Designing a nanobody against ribonuclease VapC2

This site on ribonuclease VapC2 from Methanocaldococcus jannaschii sets hydrophobic helical surface beside loops rich in lysine and arginine. A binder has to cover the greasy part without stranding charged groups and backbone amides away from water. All structures and binding effects here are computed, and none has been tested by experiment.

Target sequence: MRRLKMEENKIFFDSNILIYHLCGKVEAKKLIEKVENKEICGFINPIVISEVLFFYIRATTNKRHYDIKKHPEILKSLDLDIVFELFSIFQILDLNSEIVKISREIIKKYCLLPNDALICSTCKFYKINKICSFDDDFKRVDFLEIIEI

Starting nanobody: QVQLQESGGGLVQPGGSLRLSCAASGFTISDSFMSWVRQAPGEGREWVSSIDNDGGATYYADSVKGRFTIARDNVKNTLYLLMDSLKSDDTAVYYCARLPLFPRLEYGSWGQGTQVTVSS

Backbone model:
């Protein structure tokens, strides 16, 4: 019986939920715990992973993007276990050429910047109709239900 | 080397305002993701707010959103927390820190803290 409710709770997680979790926001932590406990079937994709990694790297090195590019060797000493353990509790959805084609339509129809458009296009391709995000821009997307936290 | 010094706390009535300051030395504050964290008596540490080192994006706990504002002054190398509409639940020692790494909740640098007391 819990499996039937889990399928109704298929939720895509935007990058800012994971970022707020890493900052220490209690409400984001509670949601992440529900994914870990399998009360929610949580999804992310490579766009989310890339954005969270970029945040994590800047936060843990205390370096801005420009400084990291000038001295990339600082990446060799990073401990990535914390952030990859976080990713591992989610189902990671692939990007493919069909999602890219969908994103062209999504950008124009919903006036979304590319990363948000690829997130929405992933949701459309995999038929995930719920997204968790602090970004109000997803409210314009008529096939997504925004999960409030 | 790396040092953080909080100031600006005090006793204030509910609905009042305070501005906390965190003077940083040994590093450039704009290069770091900076946070305010608070600890009430007998409680664990609670994240309050953070400011990003690229673009200056700000982050707030739900308990303070709309009432508190995080800001920095790169010339003075100082982090601020502007606190409005203070409530008794805001009573705590406030610390500034470089980013906490949740889930470990380890902070890279700590100041001595500044006491905020909201009392009717």
């Amino acid at each position: 019986m819990r499996r039937l409710k889990m399928e109704e709770n298929k939720i895509f997680f935007d990058s800012n939920i994971l970022i707020y979790h890493l900052c220490g926001k209690v409400e984001a932590k509670k949601l992440i715990e529900k994914v870990e406990n399998k009360e929610i079937c949580g999804f992310i994709n490579p766009i989310v992973i890339s954005e969270v990694l970029f945040f994590y790297i800047r936060a843990t090195t205390n370096k801005r993007h420009y400084d990291i590019k000038k001295h990339p060797e600082i990446l060799k000493s990073l401990d990535l276990d914390i952030v990859f353990e976080l990713f591992s509790i989610f189902q990671i959805l692939d990007l493919n050429s069909e999602i890219v084609k969908i994103s062209r339509e999504i950008i124009k129809k919903y006036c979304l910047l590319p990363n948000d458009a690829l997130i929405c296009s992933t949701c459309k391709f995999y038929k995930i109709n719920k997204i968790c995000s602090f970004d109000d821009d997803f409210k314009r997307v008529d096939f997504l239900e925004i999960i409030e936290i | 080397q790396v040092q953080l010094q909080e100031s600006g706390g005090g006793l204030v009535q509910p609905g009042g305002s305070l501005r906390l300051s965190c003077a940083a030395s040994g590093f450039t504050i704009s290069d770091s993701f900076m946070s305010w964290v608070r600890q009430a008596p007998g409680e664990g540490r609670e994240w309050v707010s953070s400011i990003d080192n690229d673009g200056g994006a700000t982050y707030y706990a739900d308990s303070v959103k709309g009432r508190f504002t995080i800001a920095r002054d790169n010339v003075k190398n100082t982090l601020y927390l502007l606190m409005d509409s203070l409530k008794s639940d805001d009573t705590a020692v406030y610390y500034c820190a470089r980013l906490p790494l949740f889930p470990r909740l380890e902070y890279g640098s700590w100041g001595q803290g500044t006491q905020v007391t909201v009392s009717s």

Numbering runs sequentially along each chain, not by an antibody scheme. Initially, binder Phe33, Trp47 and Tyr59 cover the surface around target Tyr20 and Cys23, CDR1 and CDR2 meet target Arg58 and Arg64, and CDR3 reaches target Leu22 and Ile82. Each trial modifies the baseline, the best design so far, and is judged against it.

1. It would seem that Phe102Gly with Glu106Arg, both in CDR3, leaves predicted affinity lower. Glycine keeps the backbone hydrogen bond to target Leu22 but gives up the ring's contacts with His21, Leu22 and Lys29. Binder Asp54 also loses its salt bridge to target Arg58. Position 106 has no steady partner before or after. The baseline stands.

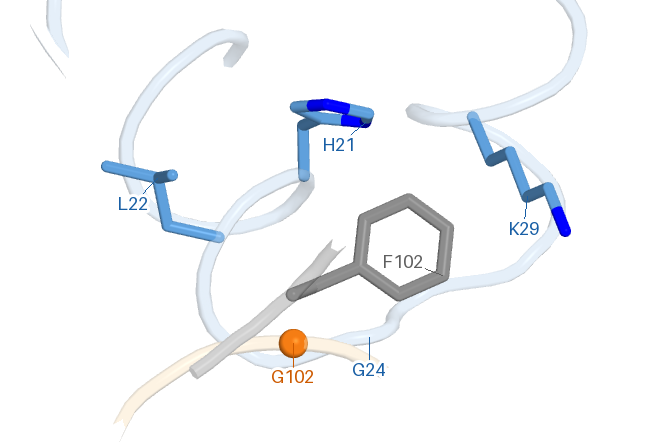
Phe102Gly, with the old side chain gray, the new residue orange, and target His21, Leu22, Gly24 and Lys29 blue. The close-ups each come from a single predicted structure, whose polar contacts are dashed; the text goes by what most predictions agree on, which may be fewer bonds.

2. The computed binding call for Phe102Gly alone is essentially no change, and it is not kept. Glycine only grazes target Leu22, while binder Ser30 gains hydrogen bonds to target Arg64. The ring appears dispensable, which implicates Glu106Arg in the previous loss, although no direct contact explains why.

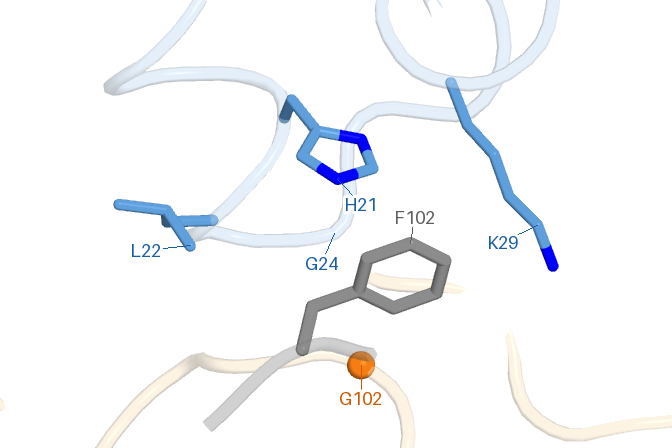
Phe102Gly beside target His21, Leu22, Gly24 and Lys29.

3. Looking at Asp54Glu in CDR2 with Arg104Met in CDR3, the modeled verdict is neutral. The longer acid trades its salt bridge with target Arg58 for a hydrogen bond to the His65 backbone and broader packing. Methionine still lies against target Ile82 but cannot replace arginine's salt bridge to Asp79. Gains and losses may cancel, and neither replacement is retained.

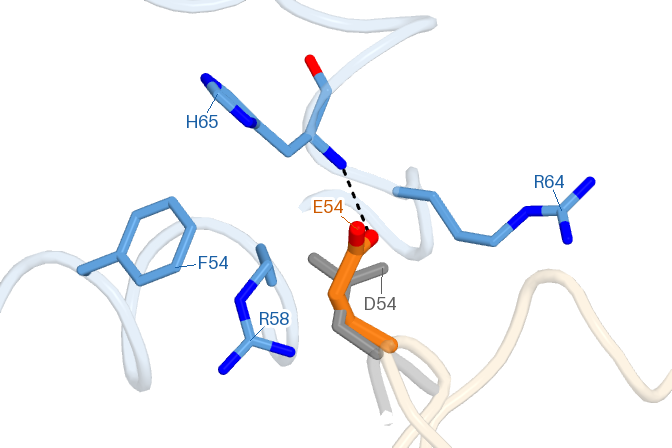
Asp54Glu among target Phe54, Arg58, Arg64 and His65.

4. Asn53Asp in CDR2 would seem to leave predicted affinity lower. Asparagine hydrogen-bonds to target Arg58 and the Lys63 backbone while resting against Arg64; aspartate makes only a salt bridge to Arg58. The extra charge apparently fails to repay those contacts, perhaps because it sits between two other binder acids. Asparagine stays.

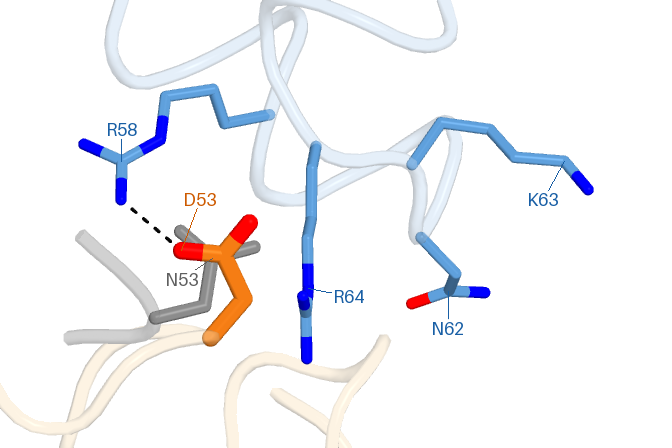
Asn53Asp with target Arg58, Asn62, Lys63 and Arg64.

5. The predicted call for Asn53Pro, Phe102Ala and Pro103Gly together is a large loss. The model no longer places the nanobody reliably, so there are no new contacts to interpret. Adding a proline to CDR2 while removing one from CDR3 could disturb both loops, but no single replacement can be blamed. All are dropped.

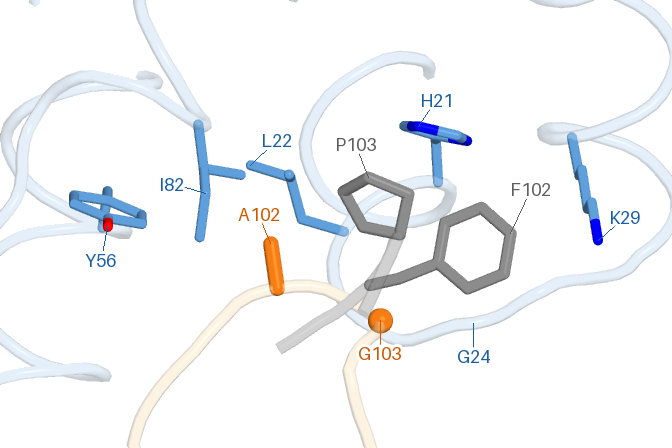
Phe102Ala and Pro103Gly with target His21, Leu22, Tyr56 and Ile82.

6. For Pro100Trp with Arg104Tyr in CDR3, the computed verdict is neutral. Proline brushed target Leu22 and Cys23, and the much larger tryptophan merely brushes Thr60. Tyrosine preserves contact with target Ile82 but forfeits the Asp79 salt bridge. The added aromatic bulk seems to find little use, and the baseline is unchanged.

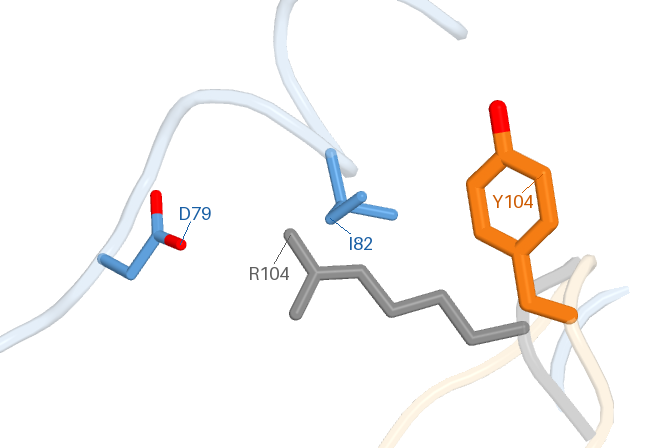
Arg104Tyr near target Asp79 and Ile82.

7. It would seem that Leu99Gly with Phe102Ala leaves predicted affinity higher. Position 99 largely withdraws from target Ala59, while alanine keeps both packing and the backbone hydrogen bond at target Leu22, releasing His21 and Lys29. No new contact explains the gain; a less bulky CDR3 may settle more easily. Both replacements enter the baseline.

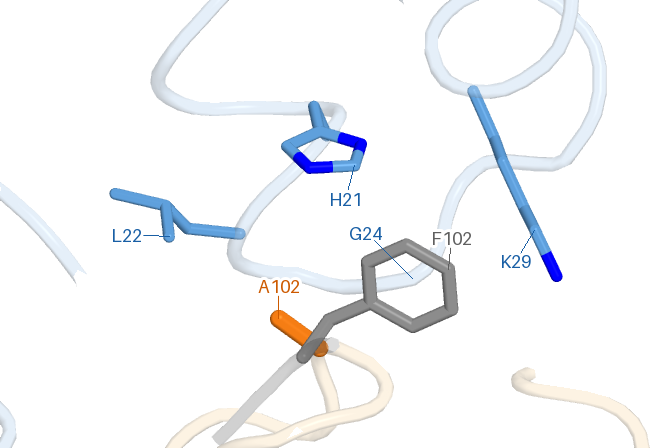
Phe102Ala beside target His21, Leu22, Gly24 and Lys29.

8. The modeled call for Asp54Glu, Ala102Gly and Pro103Gly is a probable loss. In this baseline binder Asp54 already bonds to the target His65 backbone, so glutamate adds nothing there and loses touch with Arg64. Position 102 surrenders its hydrogen bond and packing at target Leu22, which may be the cost, while position 103 remains marginal. The set is not adopted.

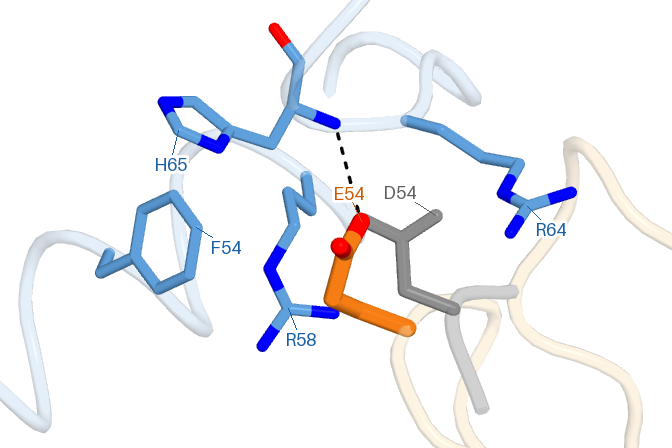
Asp54Glu with target Phe54, Arg58, Arg64 and His65.

9. Looking at Pro100Ala, the predicted binding verdict is favorable. Proline rested against target Ala59, whereas alanine has no lasting partner, and binder Asp54 loses its bond to target His65. The contacts therefore do not explain the improvement; freeing the backbone from the proline ring is one possibility. Ala100 is carried forward.

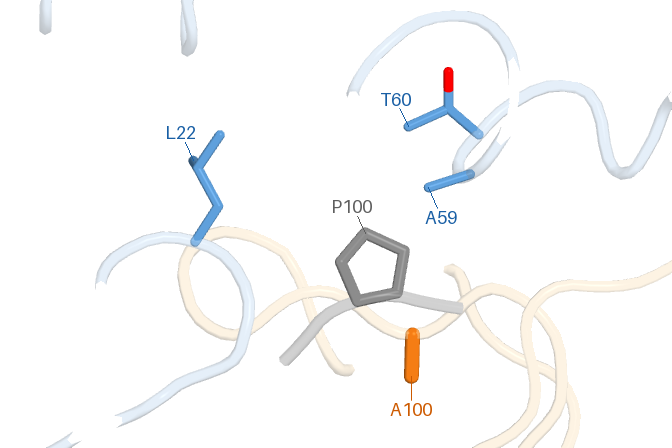
Pro100Ala near target Leu22, Ala59 and Thr60.

10. Together, Asp54Glu, Gly55Asp, Ala102Gly and Pro103Gly appear to leave computed affinity higher, and all four are kept. Binder Glu54 exchanges the salt bridge with target Arg58 for hydrogen bonds to the backbone and side chain of His65. Gly102 retains its backbone bond to target Leu22, Gly103 leaves Ile82, and Asp55 has no steady contact. Only Ala100 and Asp55 distinguish this binder from that of trial 8, so loop context or added negative charge near a basic surface may matter.

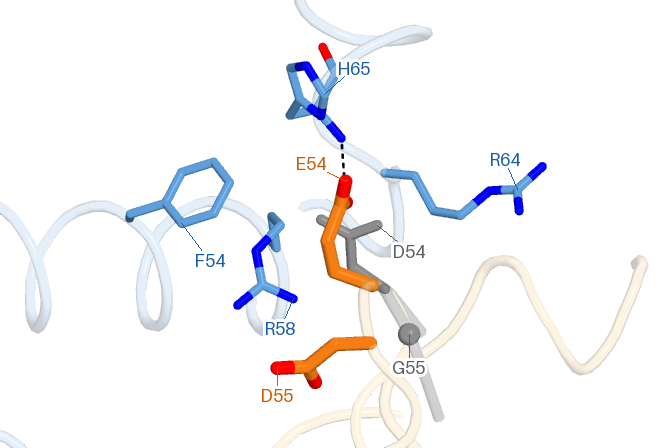
Asp54Glu and Gly55Asp with target Phe54, Arg58, Arg64 and His65.

11. The predicted call for Asn53Leu, Leu101Ala and Glu106Arg is a large loss, with no dependable bound arrangement. Leucine cannot reproduce asparagine's side-chain hydrogen bonds to target Arg58 and Lys63, and Arg106 adds positive charge against a basic site. Either could contribute, as could trimming Leu101, though it only skimmed target Leu22 and Cys23. The baseline holds.

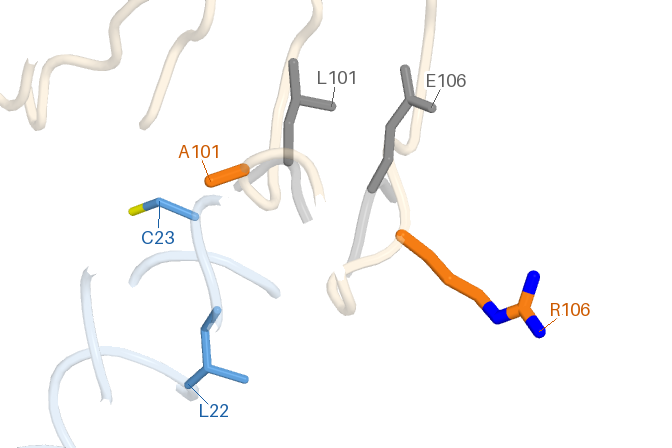
Leu101Ala and Glu106Arg with target Leu22 and Cys23.

12. With Asn53Pro, Leu101Ala and Arg104Gly, the modeled verdict is neutral, and none is kept. Proline loses asparagine's hydrogen bonds but stays against target Arg64, while positions 101 and 104 remain peripheral. New packing of binder Glu54 against target Arg64, and binder Leu105 against target Ile82, may compensate. Asn53 is thus replaceable in this setting, and Leu101Ala alone seems unlikely to explain trial 11.

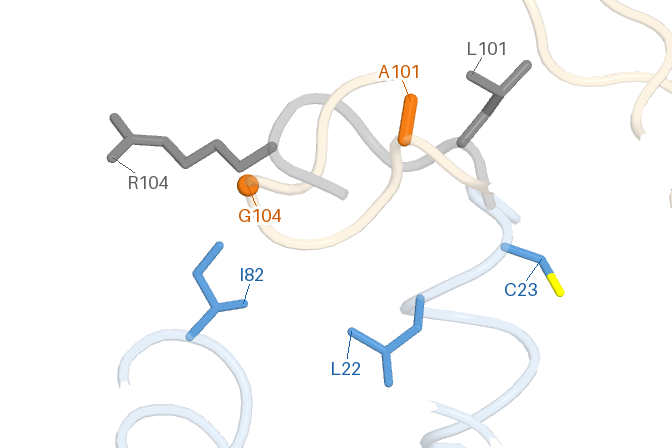
Leu101Ala and Arg104Gly near target Leu22, Cys23 and Ile82.

13. It would seem that Leu101Gly, Arg104Gly and Gly108Asp, all in CDR3, leave predicted affinity higher. Position 108, previously without a partner, now hydrogen-bonds to target Asn62, as does binder Ser32. The new glycines make only glancing contact, like their predecessors, and binder Leu105 again meets target Ile82. The bonds to Asn62 are a plausible source of the gain, though Gly108Asp is not tested alone. All three join the baseline.

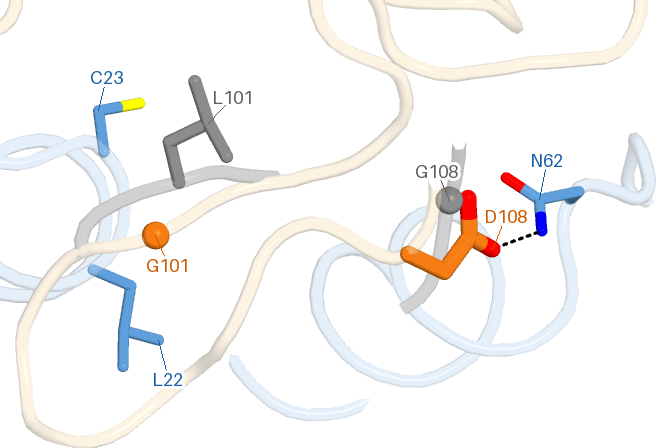
Leu101Gly and Gly108Asp with target Leu22, Cys23 and Asn62.

14. The computed call for Asn53Tyr with Gly101Tyr is a large loss. Tyr53 lies against target Arg58 and Arg64 and still bonds to the Lys63 backbone, but the hydrogen bond to Arg58 disappears. Tyr101 gains backbone bonds to target Cys23 and Gly24, while binder Ser32 loses its hold on target Asn62. The rings may force a poorer fit despite the added contacts. Both are discarded.

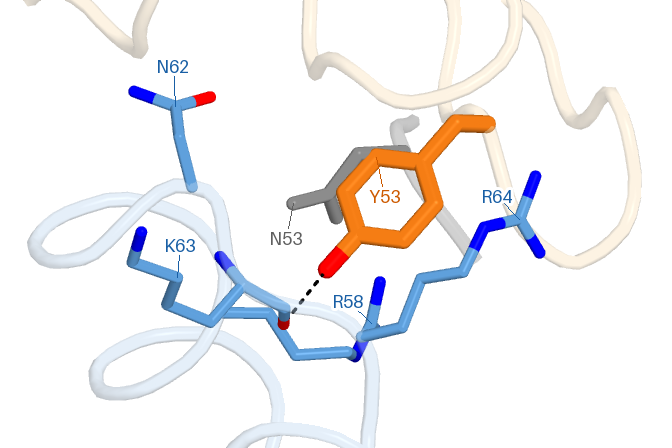
Asn53Tyr among target Arg58, Asn62, Lys63 and Arg64.

The best design comes from trial 13 and is predicted to bind far better than the start, with a confidently modeled interface. It carries Asp54Glu, Gly55Asp, Leu99Gly, Pro100Ala, Leu101Gly, Phe102Gly, Pro103Gly, Arg104Gly and Gly108Asp.

Final nanobody: QVQLQESGGGLVQPGGSLRLSCAASGFTISDSFMSWVRQAPGEGREWVSSIDNEDGATYYADSVKGRFTIARDNVKNTLYLLMDSLKSDDTAVYYCARGAGGGGLEYDSWGQGTQVTVSS

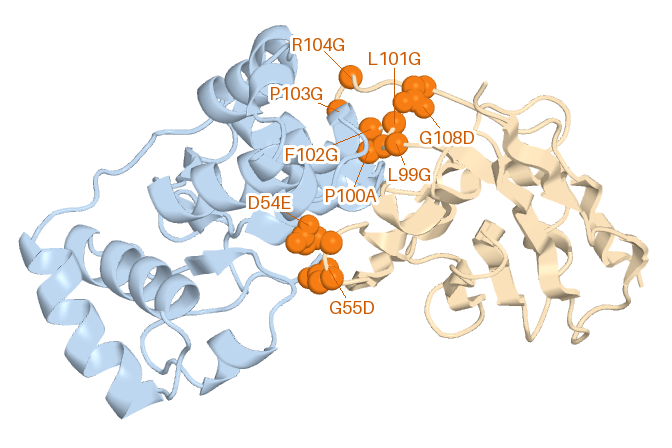
The final complex, with the target pale blue, the binder pale orange and side chains that differ from the start as orange spheres.

The predictions favor aromatic cover for the hydrophobic surface and acidic or neutral polar partners for the basic one. Binder Phe33, Trp47 and Tyr59 supply the cover, while Asp31, Asp52 and Asp62 pair with target Arg64, Arg58 and Lys25 respectively, although none of these positions is varied. The favored design has a compact amide at binder position 53 for target Arg58 and Lys63, glutamate at 54 reaching target His65, and small polar side chains at 32 and 108 for target Asn62.

In CDR3, the models favor small residues from 99 to 104, with the backbone at 102 bonding to target Leu22 and a leucine at 105 covering target Leu22, Tyr56 and Ile82. They argue against aspartate at 53 and, less directly because the replacements come in groups, against bulky residues at 53 and arginine at 106.